Substitutions in a minibinder against secretoglobin family 1D member 2

The starting design was a helical minibinder of 77 residues, set against a mostly helical surface of human secretoglobin family 1D member 2. Every structure and binding outcome described here was predicted by computation, and none was measured.

Target sequence: EFCPALVSELLDFFFISEPLFKLSLAKFDAPPEAVAAKLGVKRCTDQMSLQKRSLIAEVLVKILKKCSV

Starting design: MSEREKLIKELIKYAKKFRKEAIKKFKKSKKKFNLLILFISAYFGYIAVAYMADTDENLKDAIENIKEFLKFVKKIN

A model of the two together, with the target as the first chain:
Amino acid sequence: EFCPALVSELLDFFFISEPLFKLSLAKFDAPPEAVAAKLGVKRCTDQMSLQKRSLIAEVLVKILKKCSV
Amino acid sequence: MSEREKLIKELIKYAKKFRKEAIKKFKKSKKKFNLLILFISAYFGYIAVAYMADTDENLKDAIENIKEFLKFVKKIN
Repeated sequence: EFCPALVSELLDFFFISEPLFKLSLAKFDAPPEAVAAKLGVKRCTDQMSLQKRSLIAEVLVKILKKCSV
Repeated sequence: MSEREKLIKELIKYAKKFRKEAIKKFKKSKKKFNLLILFISAYFGYIAVAYMADTDENLKDAIENIKEFLKFVKKIN
């Protein structure tokens, strides 16, 4: 299901360390270029404070739990 | 318009284009479901930076990242 899988990936994206996040991407079978680009955007979001990332993630999770796809 | 406001608008413009391209690739092949998850989560990351970044440097870094990511998204079939 798209929405639960998206929520799971977003939580990893915002909160786990970059090396562990890279390992978690293996299940997506993504080309190396996509993995590298995803890590690049994580480096950008990791520059934001944990408090900001937590607020954003909380809102996104609440919205996506209402998602029926 | 301030430099920060220009950077925010530029990042949002690229994020919308990135989202559009990602959805377009999924519509061409439903077997790219996992890639769509990664692309849409990246989109939310770019939007988060656009609205919540503390520094212009973070905005500039995200713009450079999305430009490169968009090239890849356009290249896949």

The binder's second helix supplied most of the interface. At one end, F33 through I40 gathered around target F2, L6 and F28. In the middle, S41 hydrogen-bonded to target E9 and K38, and F44 lay against target L10 and L60. Farther along, A48 met target F14 and I56, and the loop residue D54 formed a salt bridge with target K52. The third helix ran from target C44, beside binder N58 and A62, to target A37 and P31, beside binder F69 and F72 respectively.

Trial 1 combined L36->F and F69->W, and predicted binding was reduced. Position 36 kept its contact with target F2. The tryptophan stayed on target A37, added a hydrogen bond to its backbone and reached target K38. These gains did not explain the decline, and the starting sequence remained the working design.

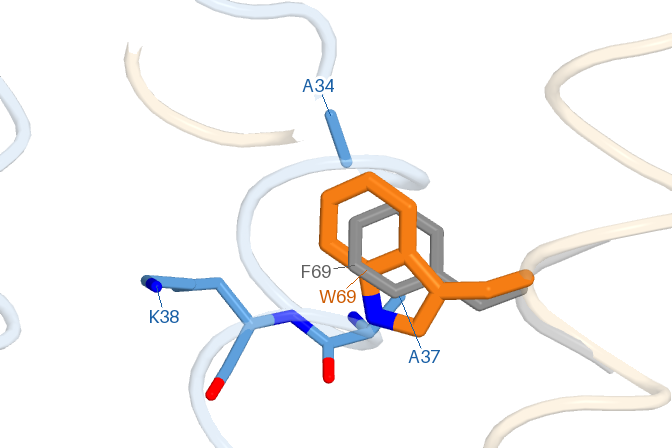
F69->W beside target A34, A37 and K38, with the old side chain in gray, the new one in orange and target residues in blue. Dashes in these pictures mark polar contacts in a single prediction; a bond that most other predictions lack is treated as absent in the text.

In trial 2, Y46->L was computed to be unfavorable. Both side chains rested on target V41, but binder F44 lost target L10 and binder F72 lost target P31, while other contacts formed. The broad aromatic ring may have seated the second helix better than leucine did.

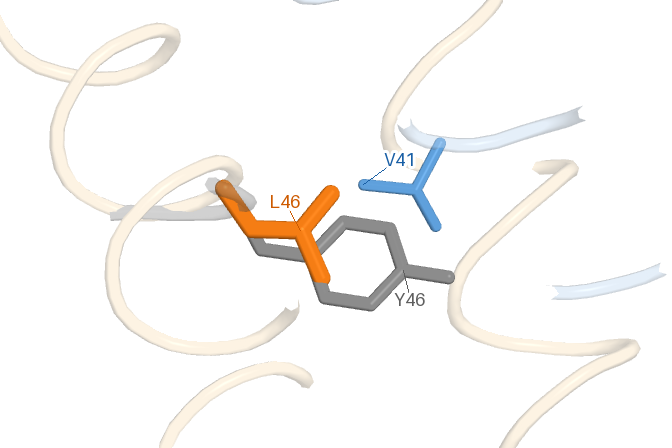
Y46->L next to target V41.

Trial 3 made F69->V alone, and the modelled interface deteriorated sharply. Valine still touched target A37, while binder I37 lost target F28 and binder A48 lost target F14. A short, branched side chain probably covered the surface around a small alanine less well than a ring, and valine is also less suited to a helix.

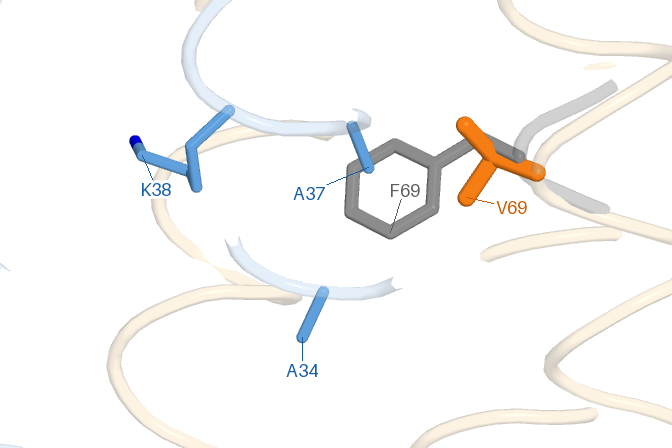
F69->V with target A34, A37 and K38.

With A42->Q, D61->N and A62->F in trial 4, predicted binding was greatly reduced. Q42 kept target K38 and hydrogen-bonded to the backbone of target A37, N61 gave up glancing contacts with target C44 and Q47, and F62 spread from target C44 onto G40 and V41. Enlarging two interface alanines may have disturbed the fit, although no substitution was tested separately.

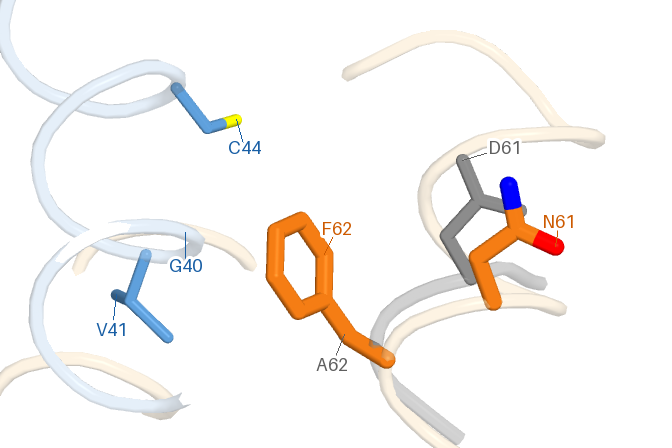
A62->F and D61->N near target G40, V41 and C44, with the old binder laid onto the new pose.

Trial 5, S41->W, was computed to be strongly unfavorable. Serine had fitted against target L10 while hydrogen-bonding to target E9 and K38. With tryptophan, the binder could no longer be placed reliably, which suggested that this central site had no room for a large ring.

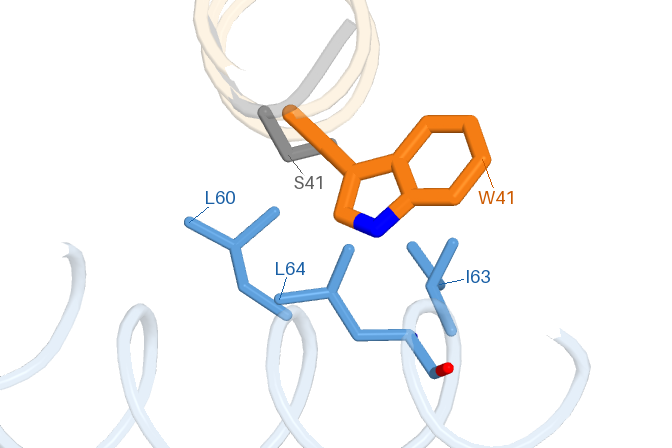
S41->W with target L60, I63 and L64, the old binder superimposed on the new pose.

A48->I followed in trial 6, and the modelled interface deteriorated markedly. Isoleucine retained target F14 and I56 and added target M48, but binder L38, I40 and F44 lost target E9, F2 and L60 respectively. The extra bulk seemed to gain a local contact by shifting the rest of the helix.

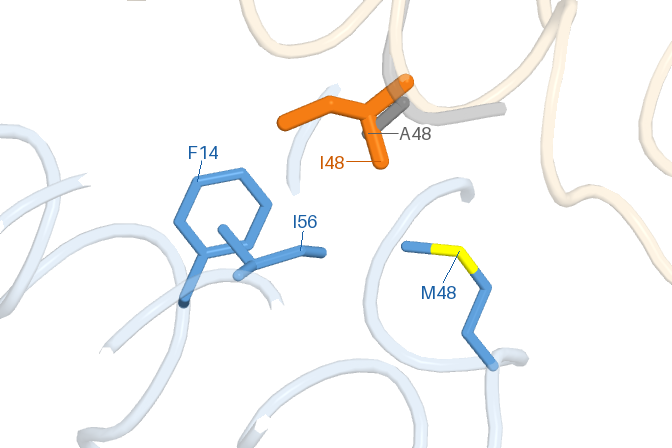
A48->I among target F14, M48 and I56.

Trial 7 introduced F33->K, and predicted binding was improved. Phenylalanine had touched target E1 and F2, whereas lysine touched only F2. A charged side chain may have suited this edge near the target's acidic first residue, but no salt bridge appeared and the contacts left the gain unexplained. This variant became the working design.

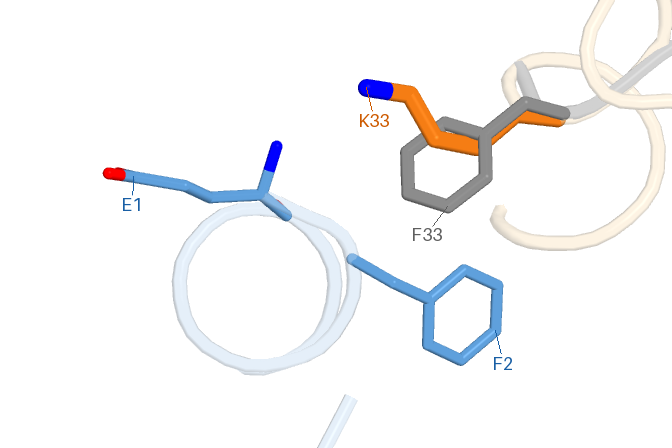
F33->K beside target E1 and F2.

In trial 8, N34->K, L36->Q and M52->G together slightly reduced predicted binding. K34 stayed on target F28 and added a salt bridge to target D29, and Q36 stayed on target F2. G52 kept the backbone hydrogen bond to target K52 but lost methionine's packing against target K52 and I56. Placing a polar glutamine against a phenylalanine was one possible cost.

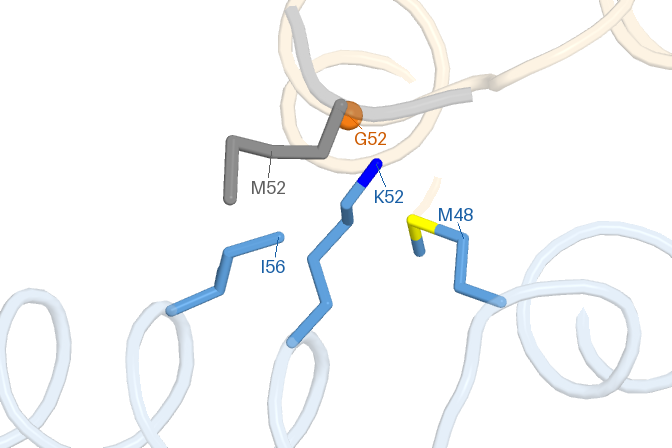
M52->G with target M48, K52 and I56.

Trial 9 paired the reversal K33->F with F72->R, and the modelled interface deteriorated severely. F33 regained target E1. At position 72, the ring had covered target P31, E33 and A34, while arginine touched only target E33, with no salt bridge. Undoing the earlier gain probably accounted for some of the loss, and removing the ring from the proline may have added to it.

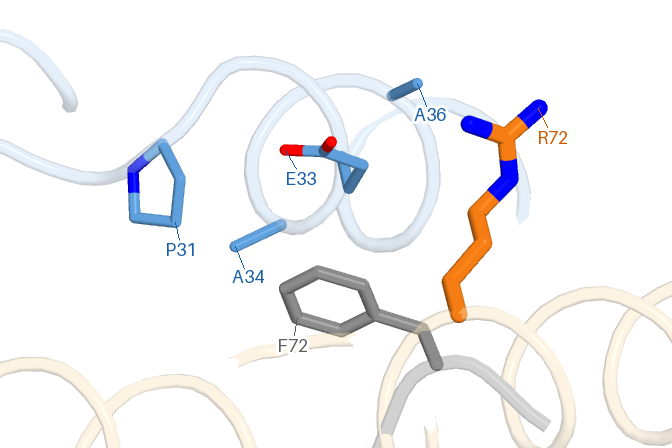
F72->R near target P31, E33, A34 and A36.

The set N34->W, I37->F and D54->N in trial 10 was computed to be highly unfavorable. W34 extended from target F28 to A30 and P31, and F37 exchanged target A5 for L25, while neighboring binder L38 lost target E9 and F28. N54 replaced the salt bridge to target K52 with a hydrogen bond to the backbone of target Q47. Crowding, the missing charge pair or both could have been responsible.

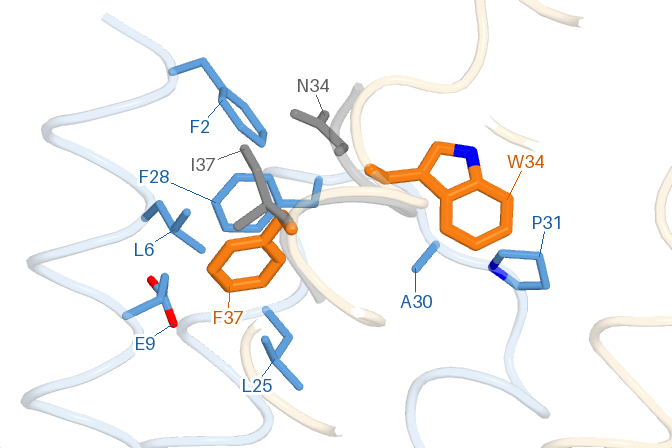
I37->F and N34->W with target F2, L6, E9, L25, F28, A30 and P31.

Trial 11 tested K33->L with S41->G, and predicted binding was reduced. Leucine touched target F2 as lysine had. Glycine gave up serine's hydrogen bonds to target E9 and K38 and only grazed that region, and binder I37 lost target L6. The effect of losing those bonds could not be separated from that of restoring a hydrophobic residue at position 33.

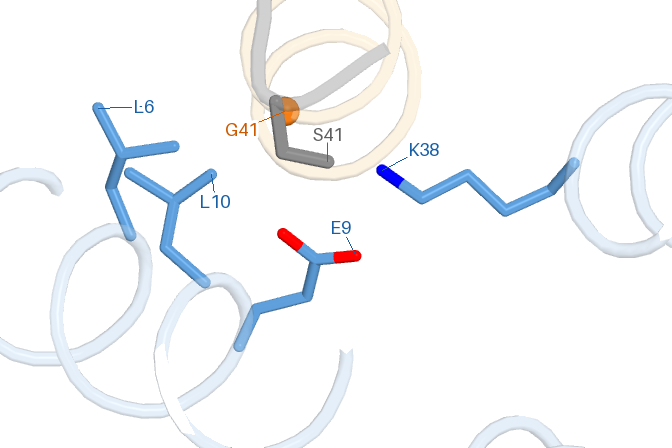
S41->G facing target L6, E9, L10 and K38.

After K33->E, F44->Y and E57->K in trial 12, predicted binding was essentially unchanged. Binder E33 still touched target F2, Y44 kept target L10 and L60 and added L64, and K57 brushed target Q47. Unless the effects cancelled, position 33 did not need a positive charge, and the target's leucine patch accepted either aromatic ring. The substitutions were not carried forward.

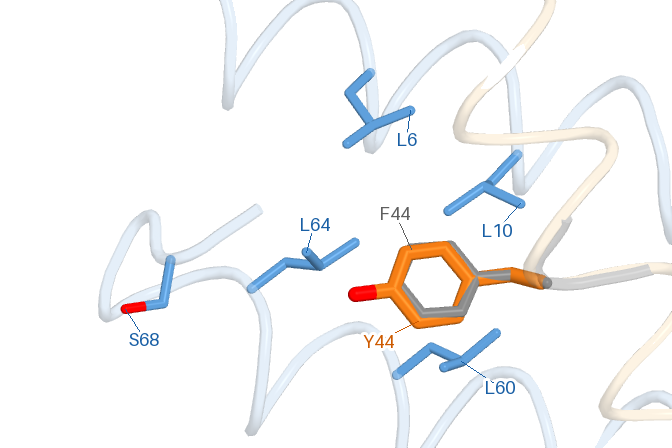
F44->Y among target L6, L10, L60, L64 and S68.

Trial 13 examined M52->G by itself and left predicted binding about the same. Packing against target K52 and I56 disappeared, but the hydrogen bond to target K52 survived because it came from the binder's backbone. The methionine side chain therefore appeared to contribute little overall. The working design stayed as it was.

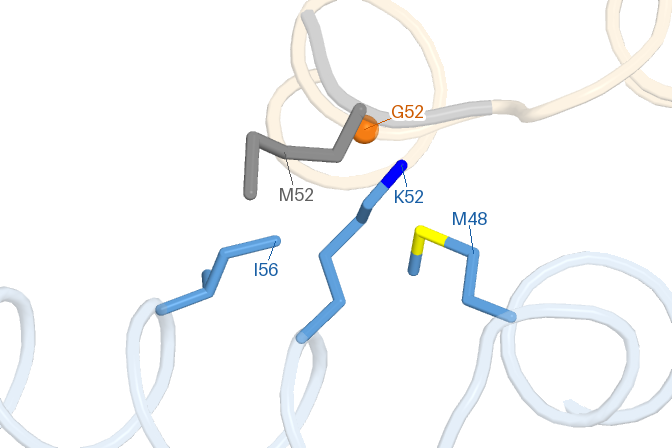
M52->G beside target M48, K52 and I56.

Trial 14 brought together N34->K, S41->G and M52->G, and the modelled interface improved. K34 lay on target F28 as asparagine had, G41 lost the hydrogen bonds to target E9 and K38, and G52 kept only its backbone bond to target K52. These contacts did not account for the gain. Glycine at 41 might have let the helix settle differently, but it had also been part of the unfavorable pair in trial 11, so any benefit could depend on the accompanying changes. All three substitutions entered the working design.

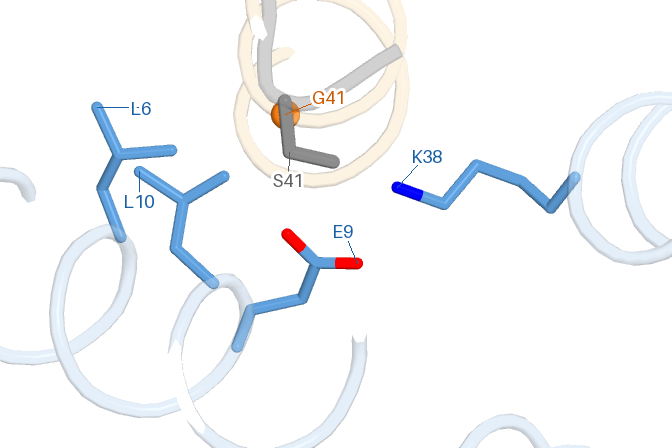
S41->G with target L6, E9, L10 and K38.

In trial 15, K17->E in the first helix and K31->I in the following loop were computed to be slightly favorable. Neither position had a lasting contact with the target before or after, although binder F44 gained target L6. The small effect was presumably indirect, and both substitutions were carried forward.

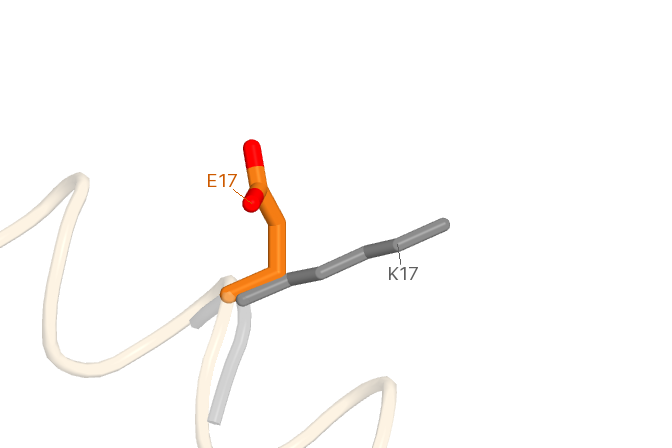
K17->E, with no target residue close enough to be drawn.

Trial 16 made F69->W and F72->E, and the modelled interface deteriorated. W69 kept target A34 and A37 and added K38. E72 lost target P31 and placed a negative charge close to target E33. Repulsion was a plausible cause, though tryptophan at 69 had now appeared in two unfavorable variants and may have contributed.

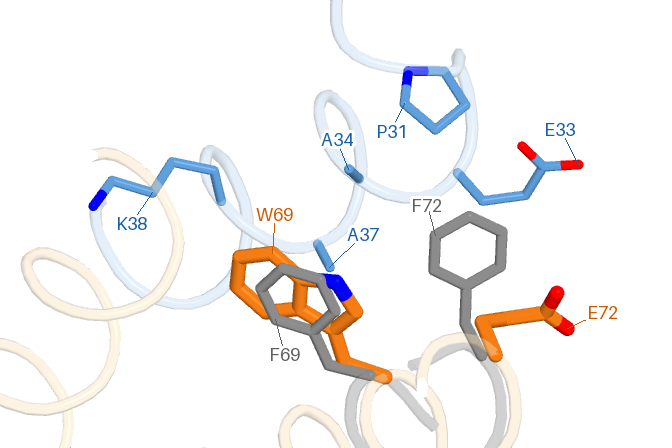
F69->W and F72->E along target P31, E33, A34, A37 and K38.

With K33->V, K34->E and V49->Y in trial 17, predicted binding was much reduced. V33 scarcely reached target F2, and E34 remained on target F28. Y49 extended from target C44 to T45 and M48, while binder I37 lost target L6 and binder F44 lost target L60. As in trial 6, added bulk may have displaced the helix, but here the other substitutions could also have mattered.

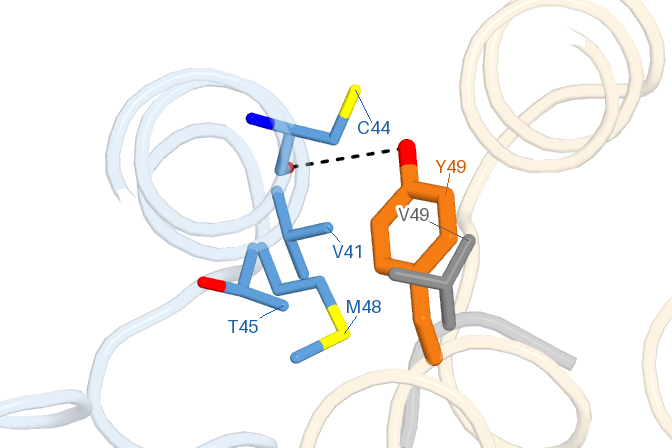
V49->Y against target V41, C44, T45 and M48.

Trial 18 combined I37->L and G41->K and was computed to be very unfavorable. I37 had nestled among target F2, A5, L6 and F28, and G41 had made only faint contact. The variant gave no dependable binding geometry, so its contacts could not be read. The result was consistent with limited room at 41, although the change of shape at 37 was not excluded.

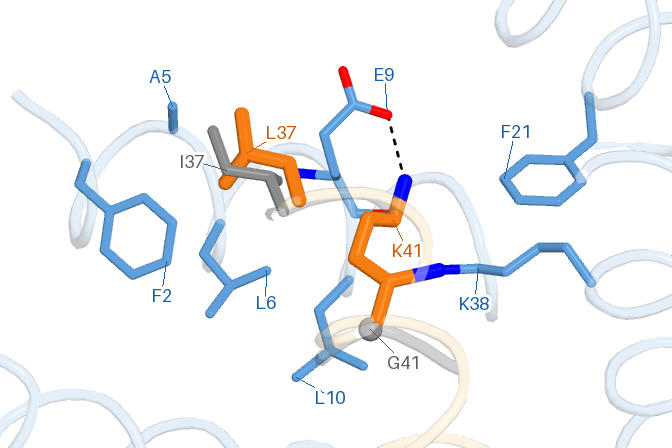
G41->K and I37->L with target F2, A5, L6, E9, L10, F21 and K38.

In trial 19, I37->N greatly reduced predicted binding. Asparagine retained target L6 but lost F2, A5 and F28, and binder K34, L36 and L38 also lost packing contacts. A polar amide was probably a poor match for this hydrophobic cluster. New contacts with target V69 suggested that the binder had shifted.

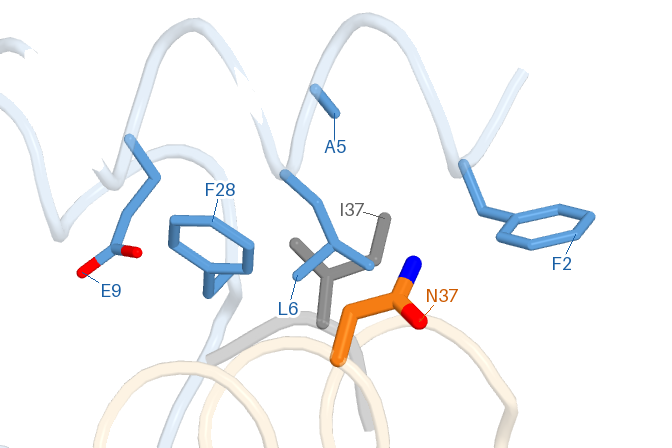
I37->N among target F2, A5, L6, E9 and F28.

The best design overall was the working design from trial 15, carrying K17->E, K31->I, F33->K, N34->K, S41->G and M52->G. Its predicted binding was greatly improved over the start, and its interface was modelled with confidence.

Final design: MSEREKLIKELIKYAKEFRKEAIKKFKKSKIKKKLLILFIGAYFGYIAVAYGADTDENLKDAIENIKEFLKFVKKIN

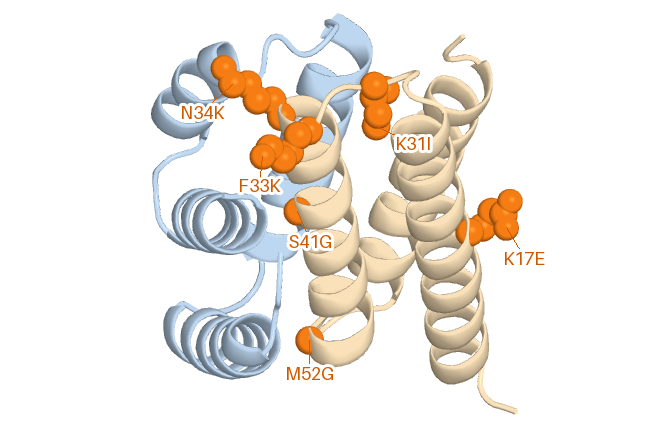
The whole final complex, with the target in pale blue, the binder in pale orange and side chains that differ from the start as orange spheres.

For this target, the predictions favored a hydrophobic face on the binder's second helix, with I37 among target F2, A5, L6 and F28, flanked by L38 and I40, and an aromatic ring at 44 against the target's leucines. Tyrosine was preferred to leucine at 46, over target V41. On the third helix, they favored phenylalanine at 69 over target A34 and A37 and, on evidence from combined substitutions, at 72 beside target P31. The best design also kept the salt bridge from D54 to target K52.

Between these contacts, the predictions favored small residues: glycine or serine at 41, alanine at 48 and, less certainly, alanine at 42 and 62 and valine at 49. Lysine was preferred to phenylalanine at the edge position 33, and position 52 could do without a side chain. The changes to avoid were bulk at the small positions, a polar residue at 37, a short side chain at 69 and probably a charge of either sign at 72.